# Side-chain chemistry at a nanobody interface with LppJ

A surface that mixes acidic and basic residues with aromatic rings and small hydrophobic groups poses a chemical problem: a binder has to cover the nonpolar parts while accommodating charges of both signs. The site considered here, on the lipoprotein LppJ from Mycobacteriaceae, is such a surface, and the binder is a nanobody (VHH). All structures and binding outcomes below are computed predictions, not experimental measurements.

Target sequence: MTSAPPPPPGWELEPLIPTSQQQAQDTVIGYLTRTVEALPAGTRLDATRYRVGNGNRSCDDLPTGSDKPEMMFTDVRQVLLPEGADAAGVISEVGDIWRSWGWHVFERDDFPRPNQFGYGPDGYRLQIESSTPPGHPPTISGISPCFPGSVASDDVAVPTVIPST

Starting nanobody: EVQLVESGGGVVQPGGSLRLSCAASGFSISNAAMYWYRQAAGIERELIASINTGGGTEYVDSVKGRFTISRDNSENTMYLQMNSLRAEDTGLYYCAALYFDYRTRPIYEYWGQGTLVTVSS

Folding the sequences together gives this model.
């Protein structure tokens, strides 16, 4: 079996293929913002650790005959919790937040650390996992559906920290 | 088994140079963003340099112009050339990878064990 379980009964995928770089990025950032707004006040999602590692990725490792492969936008951040917050519990709490949106959410057995994966009916994906070494902030990611490389660009900014002021 | 192994650390005088290597096994670095972090005693790890799959790089201000990150995908190895070393550069240097699975698998984060750099005062 591949890395994802089958969807629950009644779950219906209605993919919203991005038609622009801005749309892909806005949607990913929107889901990450919605997630952090449901977490304890003072929680921030900080992309500083990952710098140029964030951005567009080819969806096809070996594209056949194409000059412009499809792309997906990825955005990876640390989950910085306020002092005294329960870092061990935040993984499960984030999974519950995504379930409350009606997303298909599960824990993957092939991950070595506590994790939650959320699959949106619009084809967007979110993931959160604990980080290494123990005690470091969890890592959260947002991933767009694949979209045409012809509308992809690398010059559309995203906020370094979510929420922005 | 996925593994990142740093090497090339050692003791060097201020103003000297070192080249660190990060050899990867169990995945291809061609599909990963790669990172160097350092950790001084009593301080959290700090990102110092990053390089994406396309070769784009970023550095923190404190190392810009002195350190150069590079990758050799055919050797599955990332490097950090460190020039003009200062006492403040002393610390444990880690490589890390953010690996992207193109076949609908998740994003993976991998870490090495670290290599010690000491710049004697």
């Amino acid at each position: 079996m591949t890395s994802a379980p089958p969807p629950p009964p009644g779950w219906e995928l209605e993919p919203l293929i991005p038609t622009s770089q801005q749309q892909a990025q806005d949607t990913v950032i929107g889901y990450l913002t919605r997630t952090v707004e449901a977490l304890p006040a003072g929680t921030r999602l900080d992309a500083t650790r990952y710098r140029v590692g964030n951005g567009n990725r080819s969806c096809d490792d070996l594209p056949t005959g194409s000059d412009k492969p499809e792309m997906m936008f990825t955005d990876v951040r640390q989950v910085l919790l306020p002092e005294g917050a329960d870092a061990a519990g935040v993984i499960s709490e984030v999974g519950d937040i995504w379930r409350s949106w009606g997303w298909h959410v599960f824990e993957r057995d092939d991950f070595p650390r506590p994790n939650q994966f959320g699959y949106g009916p619009d084809g967007y994906r979110l993931q959160i996992e604990s980080s290494t070494p123990p005690g470091h902030p969890p890592t959260i990611s947002g991933i767009s559906p694949c979209f045409p490389g012809s509308v992809a660009s690398d010059d559309v900014a995203v906020p370094t920290v979510i929420p922005s002021t | 088994e996925v593994q990142l192994v740093e090497s090339g650390g050692g003791v060097v005088q201020p103003g000297g140079s070192l080249r660190l290597s990060c050899a990867a096994s169990g995945f291809s670095i061609s599909n990963a963003a790669m990172y160097w972090y350092r950790q001084a005693a009593g301080i959290e790890r700090e990102l110092i340099a990053s390089i994406n799959t396309g070769g784009g790089t970023e550095y923190v201000d404190s190392v810009k112009g002195r350190f150069t990150i590079s990758r050799d995908n055919s050797e599955n190895t990332m490097y950090l050339q460190m020039n003009s070393l200062r006492a403040e550069d002393t610390g444990l240097y880690y490589c890390a990878a953010l690996y992207f699975d193109y076949r609908t698998r998740p994003i993976y984060e991998y870490w090495g064990q670290g290599t010690l750099v000491t710049v004697s005062s």

Residues are numbered sequentially along each chain, not by an antibody scheme. Mutations are always in the binder, and each variant is compared with its parent, the best design up to that point.

## CDR2 and the CDR3 loop

What happens when G56R puts a long, basic side chain into CDR2?

Result: The variant comes out far ahead in the prediction and becomes the parent. Glycine only grazes target V52, whereas arginine lies against it, and binder N52 gains a hydrogen bond to the backbone of the same valine. No salt bridge appears, so the benefit may come from covering a nonpolar residue and seating CDR2 more closely.

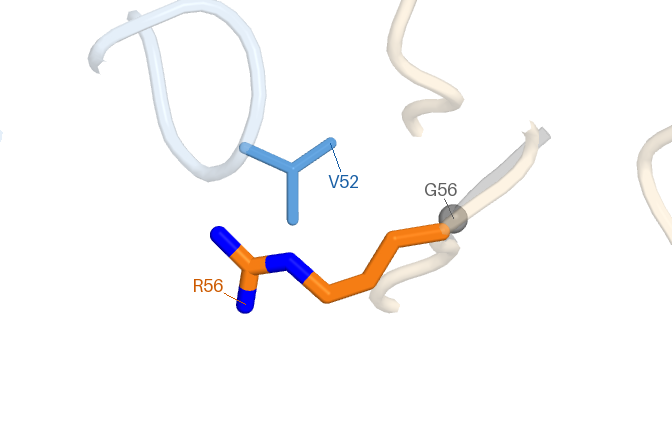
G56R beside target V52, with the old residue in gray, the new one in orange and the target in blue. In every panel, a dashed line is a polar contact in that particular model; the discussion ignores those that don't recur across predictions.

How does L98F, an exchange of leucine for an aromatic ring early in CDR3, affect the design?

Result: It is predicted to diminish binding greatly, so leucine stays. Both side chains contact target Y50 and V76, and phenylalanine also reaches target G53. However, binder Y35 loses its hydrogen bond to the target Y50 backbone, and binder E58 no longer rests against target R51. The ring probably needs more room than this spot offers.

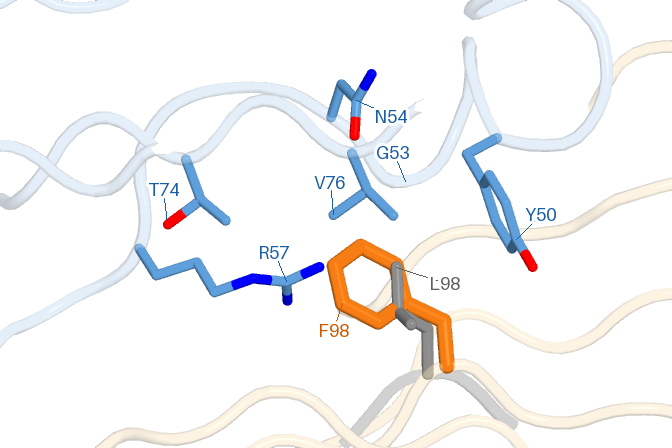
L98F among target Y50, G53, T74 and V76.

Farther along CDR3, what follows from Y102K?

Result: Predicted binding is about the same, and the parent is kept. Tyrosine touches target S58, C59 and D61 and hydrogen-bonds to the S58 backbone, while lysine retains only the C59 contact. Elsewhere, binder E58 trades its packing against target R51 for a salt bridge. Either the tyrosine contributes little or other adjustments offset its loss.

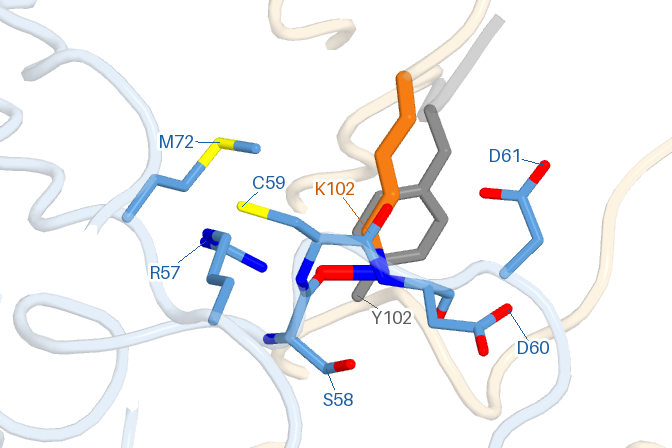
Y102K with target S58, C59, D60 and D61.

What does I107S, which places a small polar residue in CDR3, do?

Result: This variant falls behind in the prediction and is set aside. Isoleucine nestles against target V76 and I143, and its backbone hydrogen-bonds to target Q127. Serine keeps none of this and merely brushes target F111 as the whole binder shifts. The branched hydrocarbon appears to anchor the loop on the target's strands.

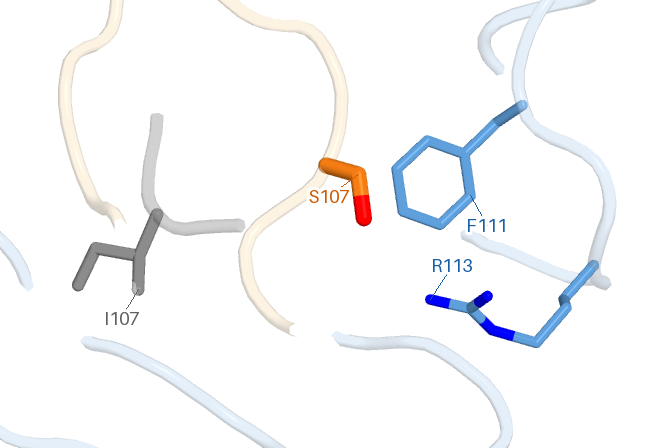
I107S near target F111 and R113, with the old binder laid onto the new pose.

## CDR1

How does the design fare when Y35F removes a hydroxyl group from CDR1?

Result: The mutation is predicted to diminish binding and is not kept. Tyrosine both leans on target Y50 and hydrogen-bonds to its backbone. Phenylalanine preserves the ring contact and adds one with target G53, but it cannot make the bond, which suggests that the hydroxyl is useful here.

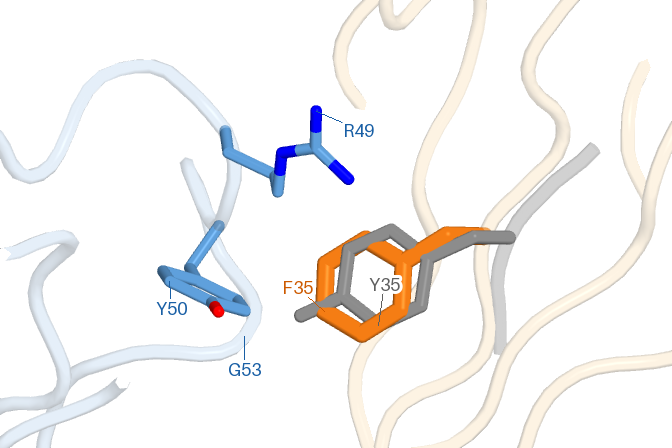
Y35F next to target R49, Y50 and G53.

And if Y35G takes away that entire side chain?

Result: Glycine also comes out behind in the prediction, so tyrosine remains. The position loses its hold on target Y50 and finds no other stable partner. Contacts around target R49 rearrange, and binder N52 gives up its bond to the target V52 backbone. Since both replacements fall short, a ring alone seems unable to do the tyrosine's job.

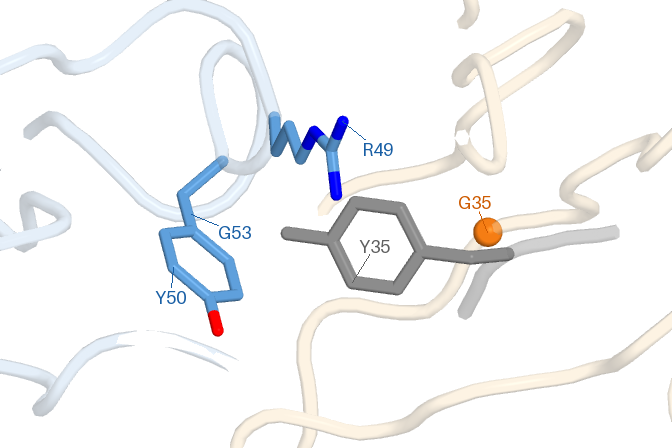
Y35G with target R49, Y50 and G53.

## The second half of CDR3

What is the effect of R105G, which strips a basic side chain from CDR3?

Result: It is predicted to boost binding, and it joins G56R in the parent. Arginine lies against target M72 and R125, bringing two positive charges together. Glycine gives up those contacts but keeps the backbone hydrogen bond to target R125. Binder R103 now meets target C59 and forms salt bridges with target D60 and E70. Relief of repulsion and added backbone freedom could each contribute, and this variant does not separate them.

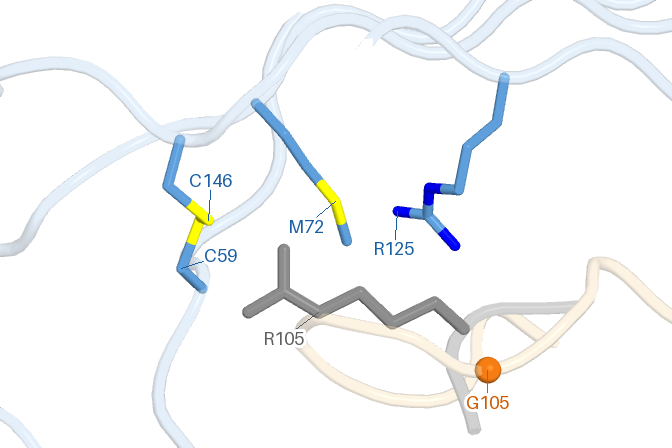
R105G among target C59, M72, R125 and C146.

Near the end of CDR3, how does the charge reversal E109K turn out?

Result: The prediction puts it far behind the parent, which keeps its glutamate. Both residues touch target Y50 and hydrogen-bond to target Y50 and T139, and lysine even adds a bond to target S131. The losses lie elsewhere: binder W111 leaves target T132 and P133, and binder Y102 leaves target D60. The longer, positive side chain may unsettle the adjoining framework, although its own contacts do not explain so large a drop.

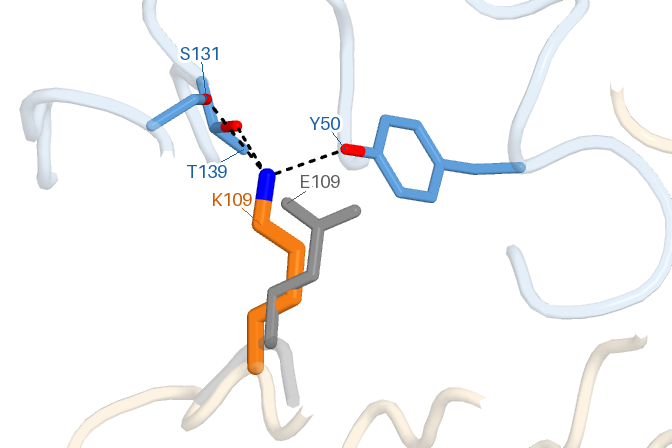
E109K beside target Y50, S131 and T139.

## CDR2 and the middle of CDR3

What comes of S50P, which introduces proline at the start of CDR2?

Result: The variant is level with the parent in the prediction and is not adopted. Proline makes fuller contact with target V52 than serine does, and binder E58 gains a salt bridge to target R51. Meanwhile, binder Y35 and E109 lose their hydrogen bonds to target Y50. Gains and losses may cancel, so losing the Y35 bond does not always bring a net penalty.

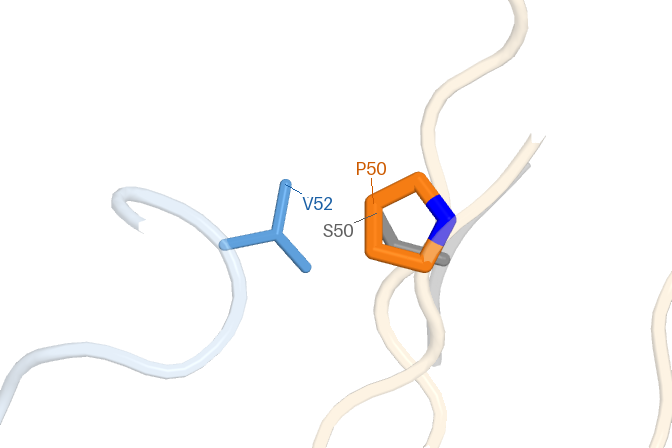
S50P next to target V52.

How does T104Q, with its longer polar side chain in CDR3, compare?

Result: Expected binding hardly changes, and threonine stays. Threonine hydrogen-bonds through its backbone to target R125, which glutamine only skims. The salt bridge between binder E58 and target R51 appears here too, so the lost bond may be either minor or compensated.

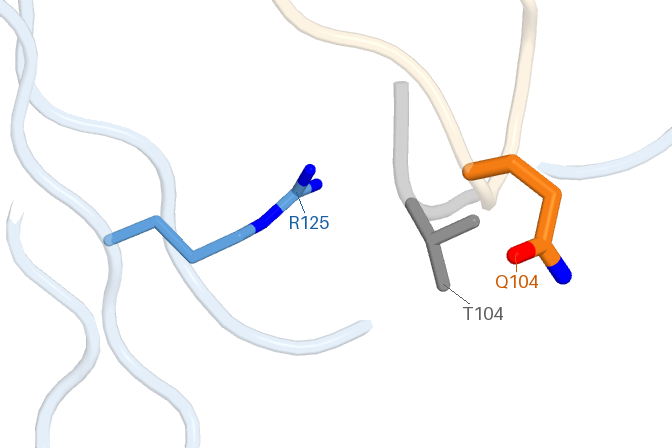
T104Q beside target R125.

What happens when T53E adds a negative charge to CDR2?

Result: Glutamate comes out ahead in the prediction, making the parent T53E+G56R+R105G. Threonine scarcely reaches target R57, but the new carboxylate forms a salt bridge with it. Binder E58 also pairs with target R51. Because that second bridge occurs in variants with no predicted gain as well, the pairing with R57 is the likelier cause.

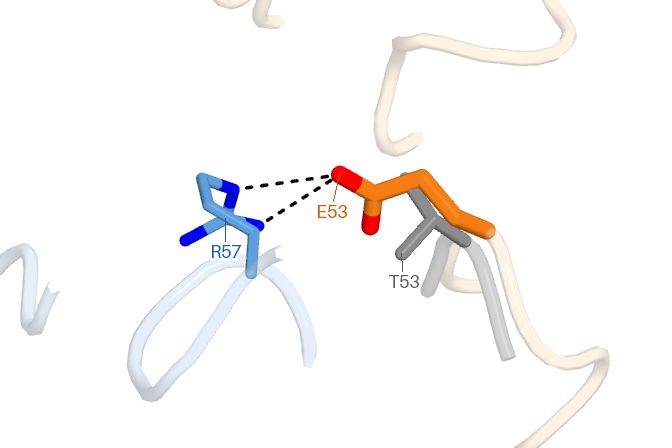
T53E beside target R57.

Also in CDR2, what does shortening a side chain by one carbon with I51V do?

Result: The prediction is essentially unchanged, and isoleucine is retained. Either residue has only a glancing contact with target V52, so the extra carbon seems to matter little to the interface.

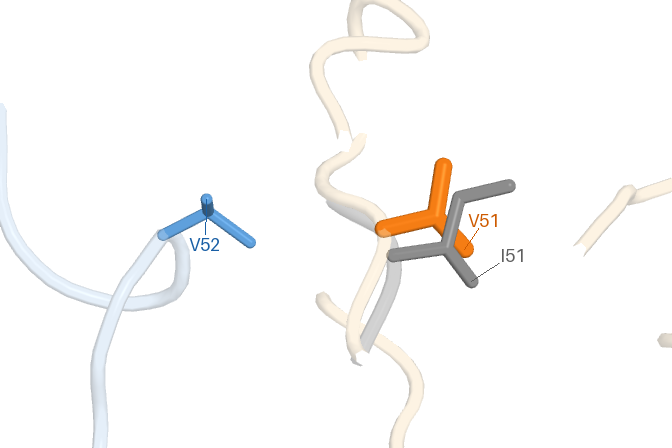
I51V near target V52.

How does the design respond when P106E swaps a CDR3 proline for an acid?

Result: The swap is predicted to diminish binding and is dropped. Proline sits against target R108, F111 and F117. Glutamate keeps the F117 contact, forms a salt bridge with target R108 and hydrogen-bonds to target Y119, but it loses F111. Binder R103 also parts from target C59, D60 and E70. Proline's rigid, nonpolar ring plausibly suits the aromatic patch and shapes the loop in a way that new polar bonds cannot replace.

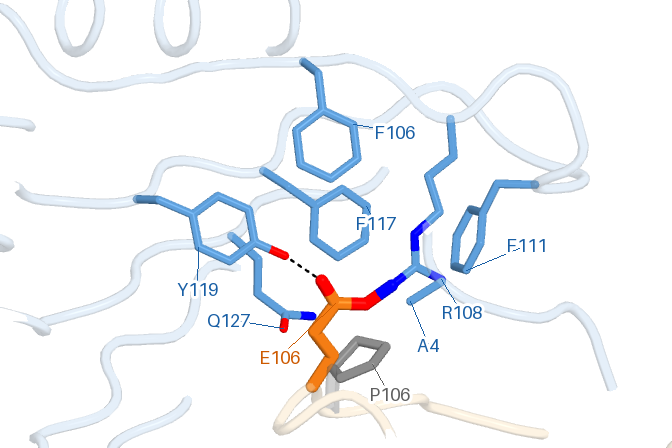
P106E among target R108, F111, F117 and Y119.

## Across the CDRs

In CDR1, what follows when A33Y replaces a methyl group with an aromatic side chain?

Result: The variant lands far behind in the prediction, so alanine stays. Tyrosine presses against target G53, which alanine only just meets. At the same time, binder Y35 loses its bond to the target Y50 backbone and binder E58 loses its packing against target R51. The same losses accompany L98F, suggesting that bulk near target G53 displaces neighboring binder residues.

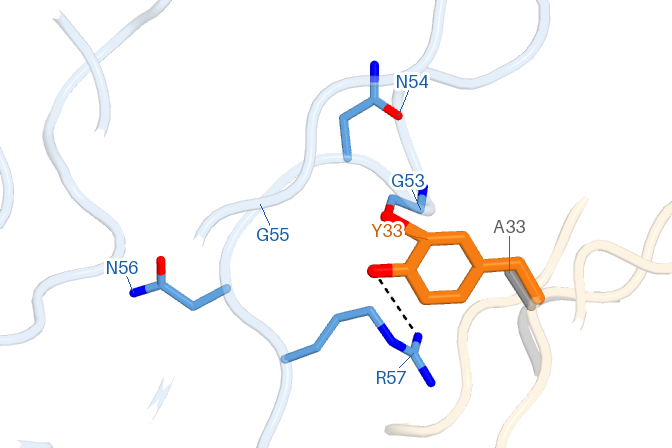
A33Y alongside the target stretch from G53 to R57.

Back in CDR3, what does the acidic mutation T104D do?

Result: It leaves predicted binding about where it was and is not carried forward. Aspartate keeps threonine's backbone hydrogen bond to target R125 but forms no salt bridge with it. An opposite charge nearby does not guarantee an ion pair.

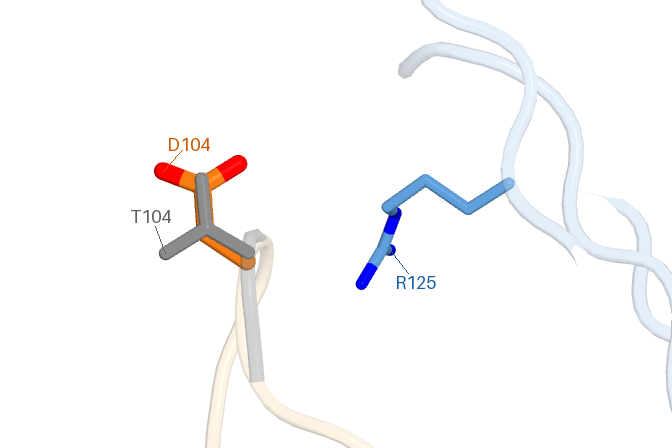
T104D with target R125.

What about a large ring at the same position, T104Y?

Result: Again the prediction shows no real difference, and the parent stands. The bond to target R125 persists, as it uses the main chain. With glutamine, aspartate and tyrosine all tolerated, the side chain at binder position 104 appears to contribute little.

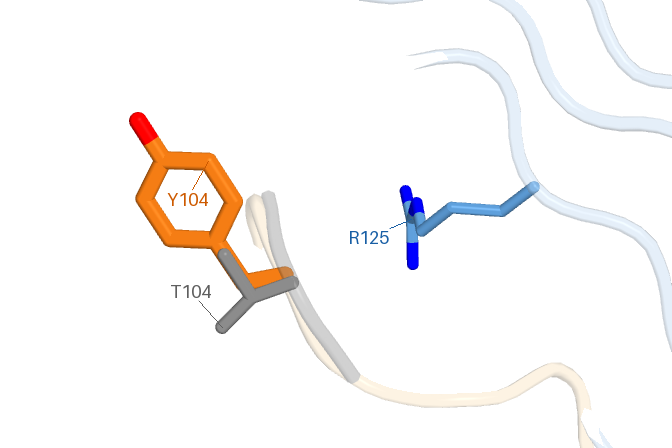
T104Y near target R125.

In CDR2, how does the shorter acid of E53D compare?

Result: The two come out about even in the prediction, and glutamate is kept. Aspartate preserves the salt bridge to target R57, while binder N52 gains a hydrogen bond to the target V52 backbone. Charge seems to matter more here than exact length.

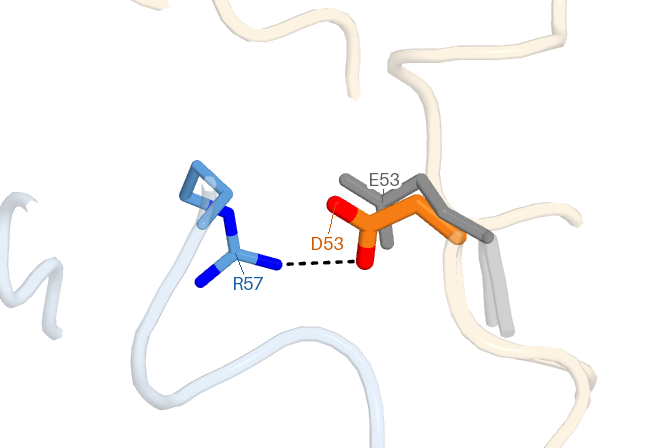
E53D beside target R57.

## The whole interface

The best design of the series is T53E+G56R+R105G. It comes out far ahead of the starting nanobody in the prediction, and its interface is modelled with confidence.

Final sequence: EVQLVESGGGVVQPGGSLRLSCAASGFSISNAAMYWYRQAAGIERELIASINEGGRTEYVDSVKGRFTISRDNSENTMYLQMNSLRAEDTGLYYCAALYFDYRTGPIYEYWGQGTLVTVSS

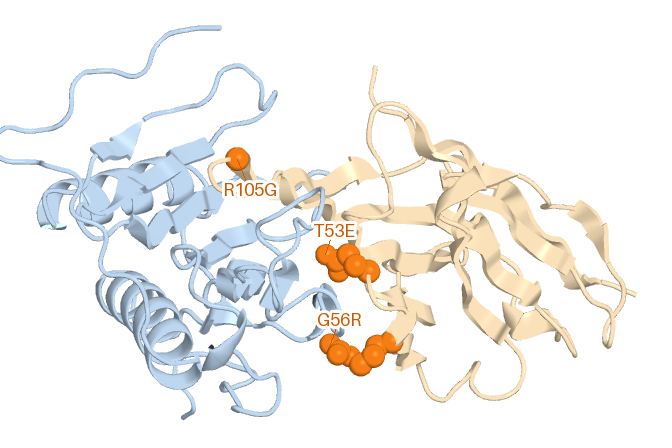
The final complex, with LppJ in pale blue, the nanobody in pale orange and the positions changed by T53E+G56R+R105G as orange spheres.

In the binder's CDR2, the predictions favor an acid at position 53, either glutamate or aspartate, to pair with target R57. They also strongly prefer arginine to glycine at 56, although its contact with target V52 is not evident in the final model, leaving the reason uncertain. In CDR1 they favor tyrosine at 35, offering both a ring and a hydroxyl to target Y50.

In CDR3, the favored arrangement sets nonpolar binder residues against the target: L98 at target Y50 and V76, P106 at target F111 and F117, and I107 at target I143. Glycine at binder position 105 keeps a backbone bond to target R125 and appears to let binder R103 reach target D60 and E70. Glutamate is much preferred to lysine at 109, despite lying near target E129. Binder positions 50, 51, 102 and 104 tolerate the replacements tried.

The predictions argue against aromatic bulk at binder positions 33 and 98, positive side chains at 105 and 109, and polar replacements at 106 and 107. An added contact is best judged together with what it displaces elsewhere in the interface.